# Nanobody substitutions against a Prevotella START-like domain

The target was a START-like domain-containing protein from an unclassified Prevotella.

Target sequence: MKKEKITIEHLLSSNSPSIIWDIVGTVHGWACWLADEVTQDQDEITFVWGKVWSHHEIRKAKLISCKNFNAIRIRWEDEEDLEAFVEIKMERTDLTGHYMLIITDFAEPNDMEQLENIWQDNLTRLHQATGL

Starting nanobody, numbered sequentially along the chain like the target: QVQLVESGGGLVQAGGSLRLSCAASRSISFLLSIGWYRQAPGKQRELVADITSRGRTNYADSVKGRFTIARDNAKNTAYLQMNSLKPEDTAVYYCNALDPWGKGSDLWGQGTQVTVSS

A model of the two together, with the target as the first chain:
Amino acid sequence: MKKEKITIEHLLSSNSPSIIWDIVGTVHGWACWLADEVTQDQDEITFVWGKVWSHHEIRKAKLISCKNFNAIRIRWEDEEDLEAFVEIKMERTDLTGHYMLIITDFAEPNDMEQLENIWQDNLTRLHQATGL
Amino acid sequence: QVQLVESGGGLVQAGGSLRLSCAASRSISFLLSIGWYRQAPGKQRELVADITSRGRTNYADSVKGRFTIARDNAKNTAYLQMNSLKPEDTAVYYCNALDPWGKGSDLWGQGTQVTVSS
Repeated sequence: MKKEKITIEHLLSSNSPSIIWDIVGTVHGWACWLADEVTQDQDEITFVWGKVWSHHEIRKAKLISCKNFNAIRIRWEDEEDLEAFVEIKMERTDLTGHYMLIITDFAEPNDMEQLENIWQDNLTRLHQATGL
Repeated sequence: QVQLVESGGGLVQAGGSLRLSCAASRSISFLLSIGWYRQAPGKQRELVADITSRGRTNYADSVKGRFTIARDNAKNTAYLQMNSLKPEDTAVYYCNALDPWGKGSDLWGQGTQVTVSS
């Protein structure tokens, strides 16, 4: 079934692009809030949830594009919808000089609310772990 | 937040069978690996079986060939079929699920007691 796009916006507590990008645009930063381990070999990004000595999940994504201090886009290797991707983008606001985090993801229509809730939980973890 | 509820425990004689269920409050197609653990009195909780979101299974040596884990995403339920039960299988059984993007280790059920009599 074809997926639909969801966009989630989150105002960040920092006006430092290097601090923000180190956390939201890099694989080591993603290990702070998105998965237990995140590693990269060239264009292949591997996510691990759980511990390898217990039950765990491994999922792989292909890096589609990365523009430092701007956006990183990946596509899950198990994704069947050719137009679906995940993108994390930072954008400076005009009003305060702070940055907005803009997340794009895709889900089937019946799953859209659940996906939004998952991202809100992730953004709570981002704030708790990093202050952003 | 996802809630997990175990059921299907009880008293059974050695050699018997039980089927445990782990029902989730939201679709388990979003959940990652689901694991069944057990804890006997005075012992640490141990992983018994797990199943990934893609259906790959793993079992502790002590239960291989006797236990089967499965997930039914349409019913939001994971199962542990326990055959050829032994008194050593007596424990409280718990399910745990990994949540996408980092919260799976905190998703535990309340547990269900399994007692195997000789």

All structures and binding outcomes here are computed predictions, with no experimental measurements behind them.

1. The G102D mutant was predicted to bind more weakly than its parent, the starting design. In CDR3, G102 had only grazed target L34, W49 and R125. An aspartate might have paired with the arginine, but the mutant could not be placed reliably, so contacts did not explain the decline.

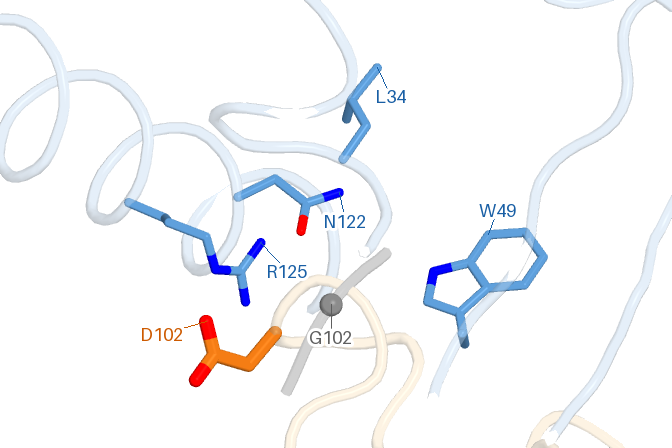
G102D laid onto the parent's pose near target L34, W49, N122 and R125, with the old side chain gray, the new one orange and target residues blue. Each close-up shows one of several predicted models, with close polar atoms joined by dashes; the text counts only contacts that most of the models share.

2. D99G/P100I was predicted to enhance affinity and became the parent. G99 removed a CDR3 negative charge near target D121, while I100 traded proline's contact with target I118 for packing against W49 and W76. Binder S27 and S29 gained hydrogen bonds to target Q114 and D111, and binder W101 reached target F47. Charge relief or hydrophobic packing could have been responsible, as neither substitution was tested alone.

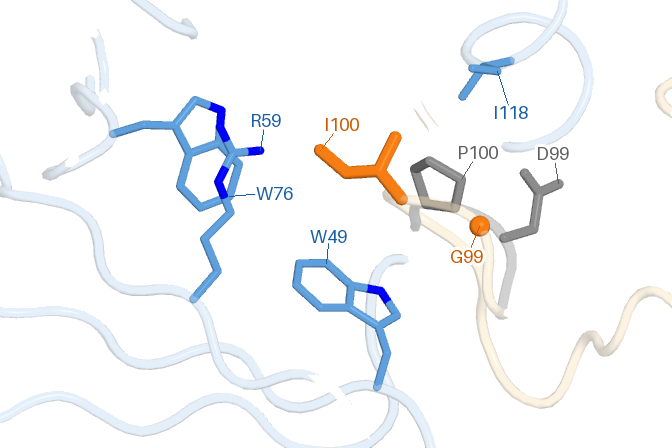
D99G/P100I with target W49, R59, W76 and I118.

3. Judged against the parent, G102K conferred greatly improved predicted binding and was carried forward. The glycine's backbone hydrogen bond to target W49 gave way to lysine packing against helical R125, despite their like charges, and binder K103 lost its own contact with that arginine. Binder W101 gained hydrogen bonds to target D105 and N122. The long lysine chain may have helped seat the loop.

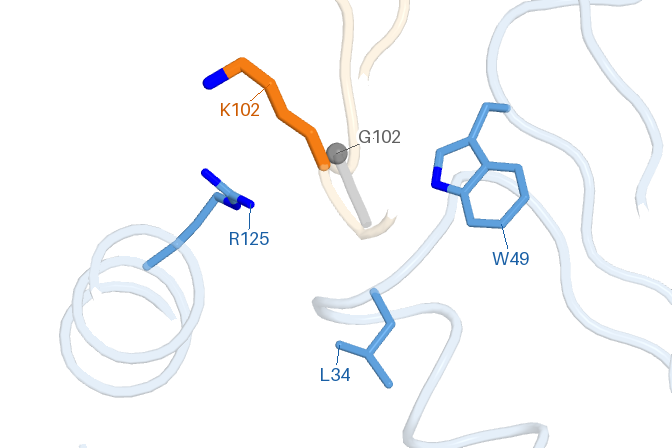
G102K with target L34, W49 and R125.

4. For S53K, predicted affinity declined sharply. In CDR2, S53 had bonded to target E57 through both backbone and side chain. Lysine kept only the backbone bond and brought positive charge near target R59. Binder W101 also lost its bonds to target D105 and N122, and a new salt bridge from binder K102 to target D121 evidently did not compensate.

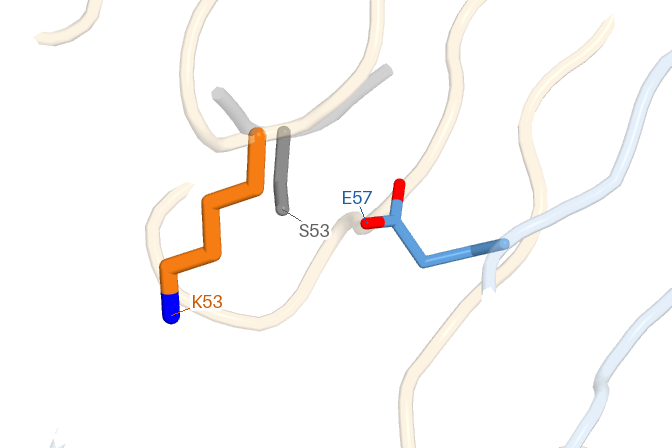
S53K with target E57.

5. S29R/K102S, placed in the parent, shifted predicted binding unfavorably. In CDR1, R29 turned a hydrogen bond with target D111 into a salt bridge. S102 restored the backbone bond to target W49 but gave up packing against R125, and binder W101 lost its bond to target D105. This resembled a partial reversal of mutant 3, although the arginine could also have contributed.

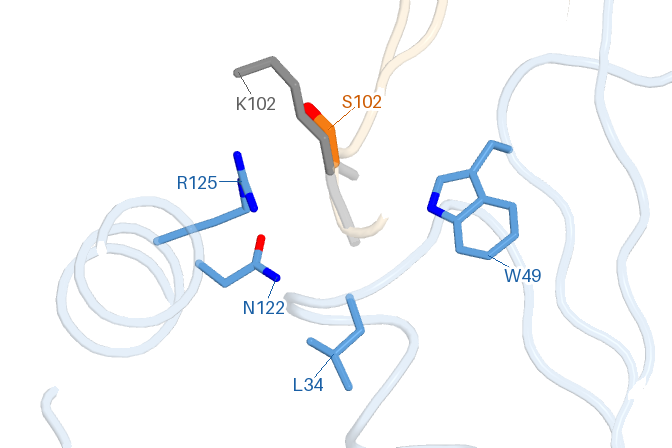
K102S with target L34, W49, N122 and R125.

6. The K103V mutant's predicted binding was on par with the parent's, and the parent was kept. In CDR3, K103 had hydrogen-bonded to the backbone of target A31 and lain along A31, C32, W33, A35 and D36. Valine made a smaller, nonpolar contact with target W33, L34 and A35, while binder W101 picked up target W49. Lysine's charge therefore seemed dispensable here.

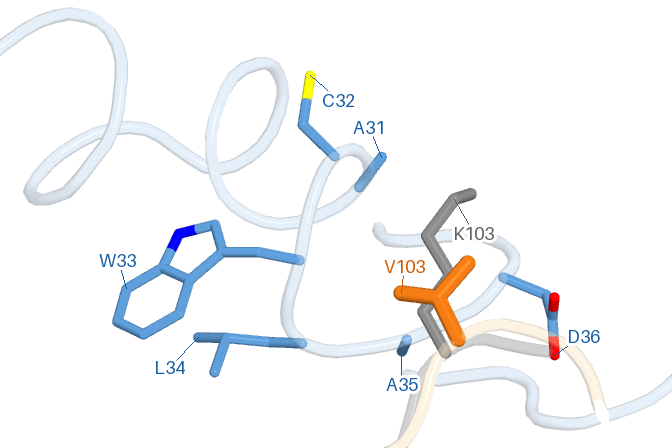
K103V with target residues A31 through D36.

7. F30W/L98R was predicted to reduce affinity severely. F30 in CDR1 had rested against the target helix at D111, Q114, L115 and I118, and L98 in CDR3 against target W49, G50, H55 and H56. No reliable complex emerged. Tryptophan may have been too bulky, or arginine too costly to bury among aromatic rings, but the effects could not be separated.

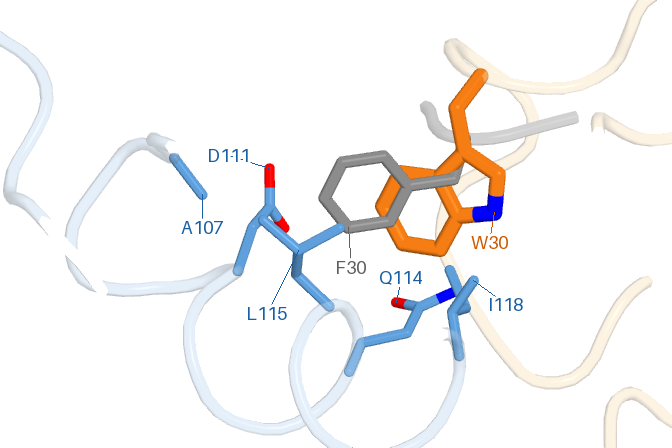
F30W laid onto the parent's pose near target D111, Q114, L115 and I118.

8. Relative to the parent, S53T/N96I conferred greatly diminished predicted binding. S53 had bonded to target E57, and N96 in CDR3 had both bonded to and packed against target H55. Isoleucine cannot make a side-chain hydrogen bond, while threonine keeps a hydroxyl but adds a branch. The mutant's placement was too uncertain to show which mattered.

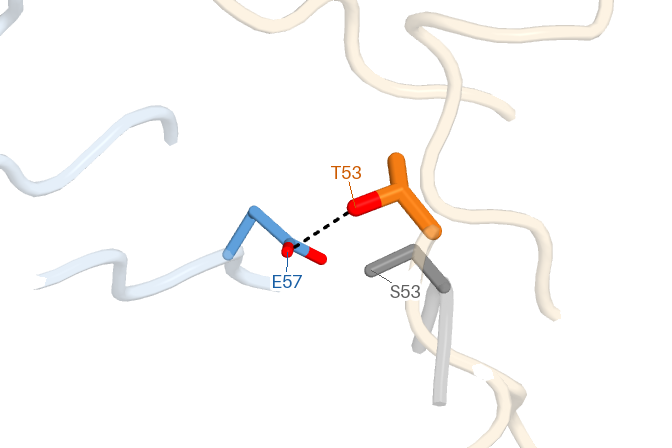
S53T with target E57.

9. For G104F, predicted affinity declined. This CDR3 position kept its backbone hydrogen bond to target D36, and the ring added contacts with target G50 and K51, but binder K103 lost its packing against D36. The added surface did not pay off, perhaps because the loop needed glycine's flexibility or small size.

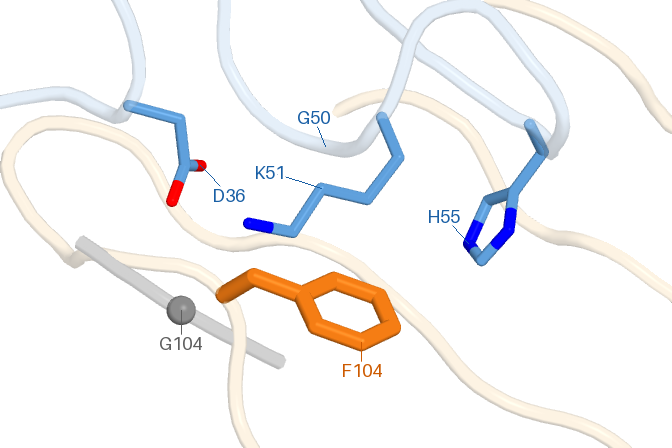
G104F with target D36, G50, K51 and H55.

10. N96T/K102I moved predicted binding in an unfavorable direction. The shorter T96 still touched target H55 but no longer hydrogen-bonded to it. I102 only brushed target L34, W49, N122 and R125, where lysine had lain against R125. Each substitution gave up an interaction, so either could have accounted for the result.

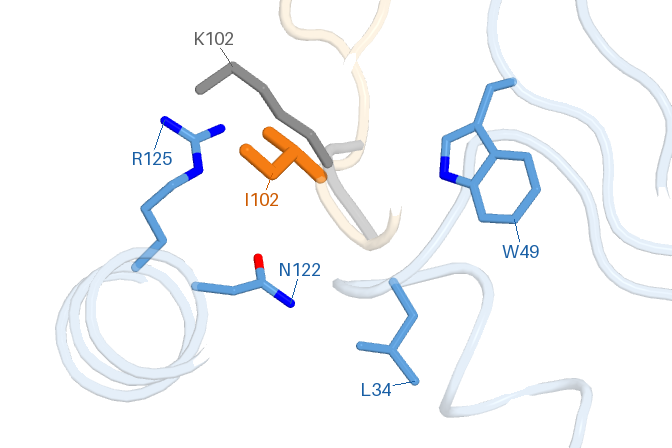
K102I with target L34, W49, N122 and R125.

11. The L32N mutant was predicted to bind far more weakly than the parent. In CDR1, L32 had packed against target W49 and E57, both on strands. Asparagine retained only E57, and binder K103 lost contact with target D36. Since asparagine is close to leucine in size, the result suggested that the W49 ring needed a nonpolar partner.

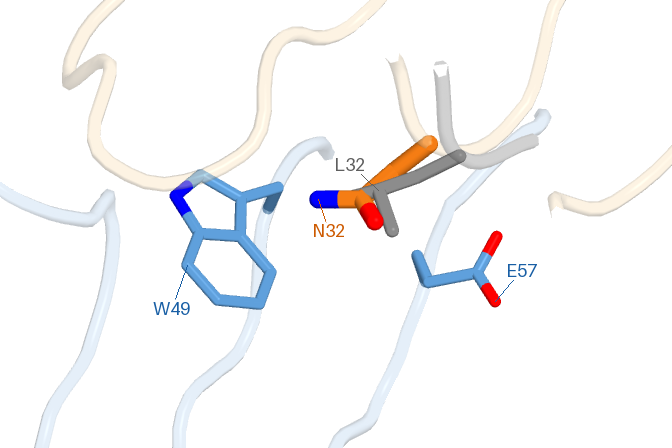
L32N with target W49 and E57.

12. N96G/L98F was a strongly affinity-reducing change in the prediction. Glycine removed the side chain that had bonded to target H55, while phenylalanine put a larger, rigid ring where leucine had fitted against target W49, G50, H55 and H56. No dependable binding arrangement was found, leaving lost bonding and crowding as possible causes.

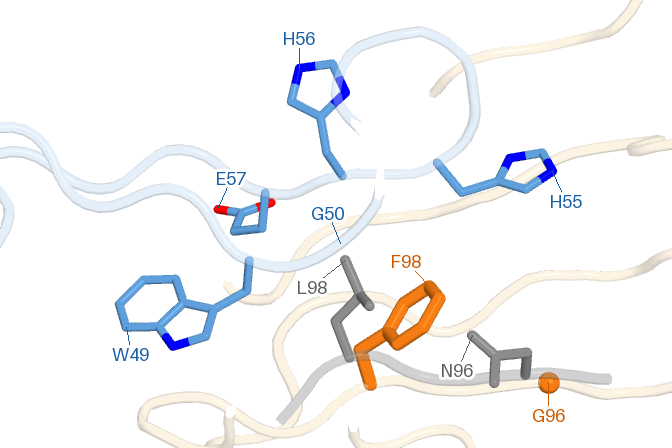
N96G/L98F with target W49, G50, H55, H56 and E57.

13. Compared with the parent, W101V gave much poorer predicted binding. At this CDR3 position, tryptophan had nestled among target L34, F47, W76, V86, I118 and W119, hydrogen-bonding to D105 and, through its backbone, to N122 and R125. Valine instead touched target D121 and T124 as the binder shifted. Binder I100 moved onto target I118, D121 and N122, and CDR1 lost contacts with target D111 and Q114. The large ring had apparently anchored the whole pose.

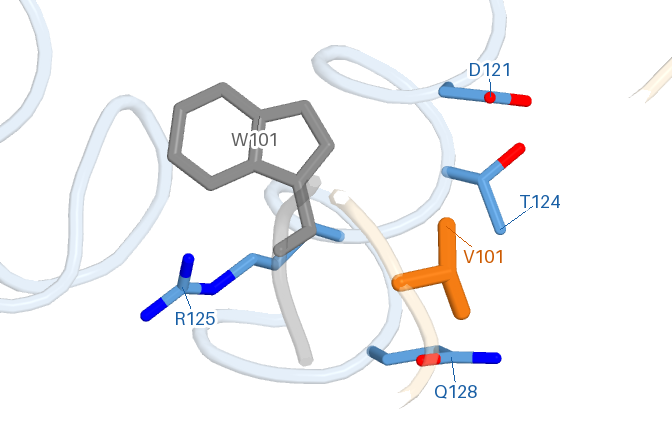
W101V with the parent laid onto the mutant's pose, near target D121, T124, R125 and Q128.

14. For G99T/W101Y, predicted affinity improved, and the mutant became the parent. T99, like glycine, only skimmed target W49. Y101 sat against target L34, W76, L115, I118 and W119, kept the bonds to D105 and N122, and added one to W76, while losing F47, V86 and R125. Binder K103 gained a backbone bond with target W33. Tyrosine's ring and hydroxyl plausibly suited this partly polar pocket, although a contribution from threonine could not be excluded.

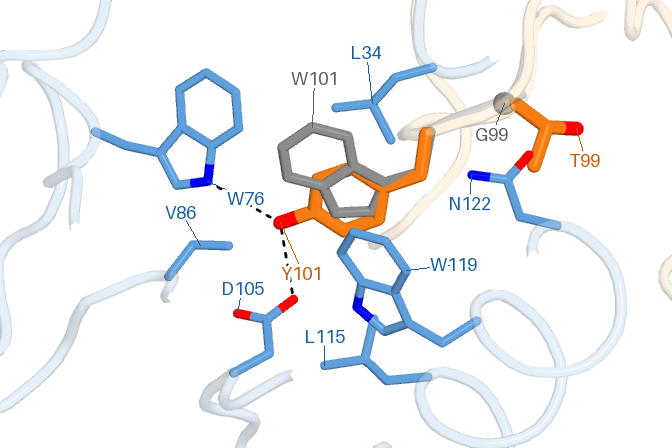
G99T/W101Y with target L34, W76, D105, L115, W119 and N122.

15. S27L/L32V, introduced into the new parent, shifted predicted binding unfavorably. In CDR1, L27 preserved the backbone bond to target Q114, but V32 kept only E57 and lost W49. Binder S33 and G35 also lost backbone bonds to target E57 and H55. Together with mutant 11, this suggested that position 32 needed reach as well as hydrophobicity, though S27L was not tested separately.

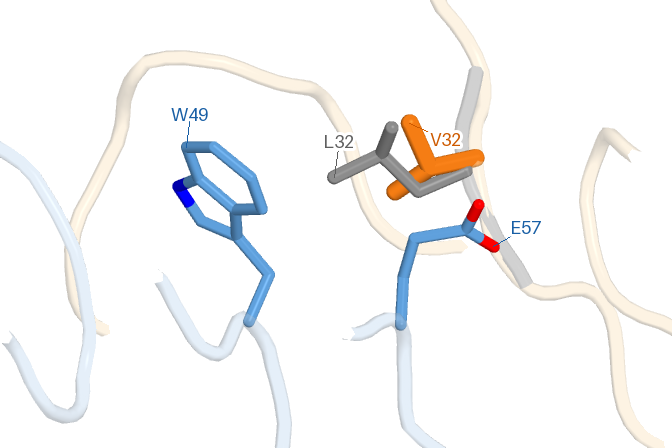
L32V with target W49 and E57.

The best design overall was mutant 14, carrying D99T/P100I/W101Y/G102K relative to the start. Its predicted binding was far better than the starting design's, and its interface was modelled with confidence.

Final sequence: QVQLVESGGGLVQAGGSLRLSCAASRSISFLLSIGWYRQAPGKQRELVADITSRGRTNYADSVKGRFTIARDNAKNTAYLQMNSLKPEDTAVYYCNALTIYKKGSDLWGQGTQVTVSS

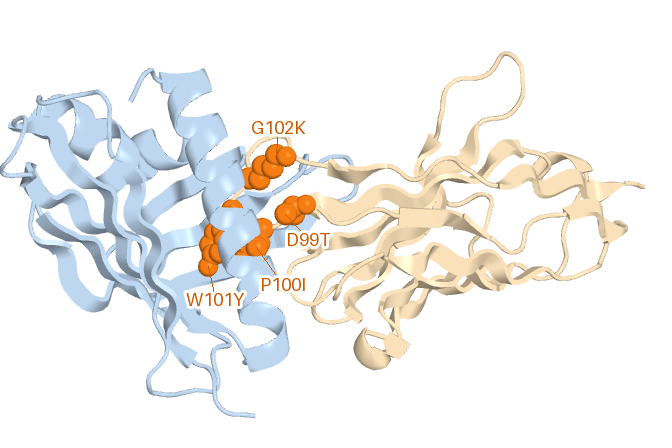
The final complex, with the target pale blue, the binder pale orange and side chains that differ from the start as orange spheres.

The predictions favored an aromatic anchor at binder position 101 that could fill the pocket around target L34, W76, I118 and W119 and hydrogen-bond to D105, with tyrosine in the best design. They also favored nonpolar cover for target W49 from binder L32, L98 and I100, and a long lysine at 102 beside target R125. Binder F30 lay against the target helix bearing I118.

Polar contacts centered on target H55, bonded by binder S33, G35, Y37 and N96, and on target E57, bonded by binder S33 and S53. Binder R54 formed a salt bridge with target D78. Of these binder positions, only 53 and 96 were varied, and the predictions favored keeping serine and asparagine there. Position 103 tolerated valine, while 104 did better as glycine than phenylalanine.

The clearest predicted liabilities were valine at 101, asparagine at 32 and lysine at 53, with aspartate at 102 also unfavorable. Every mutant that replaced F30, N96 or L98 fared worse, but each carried two substitutions, so the evidence for keeping those residues was less direct.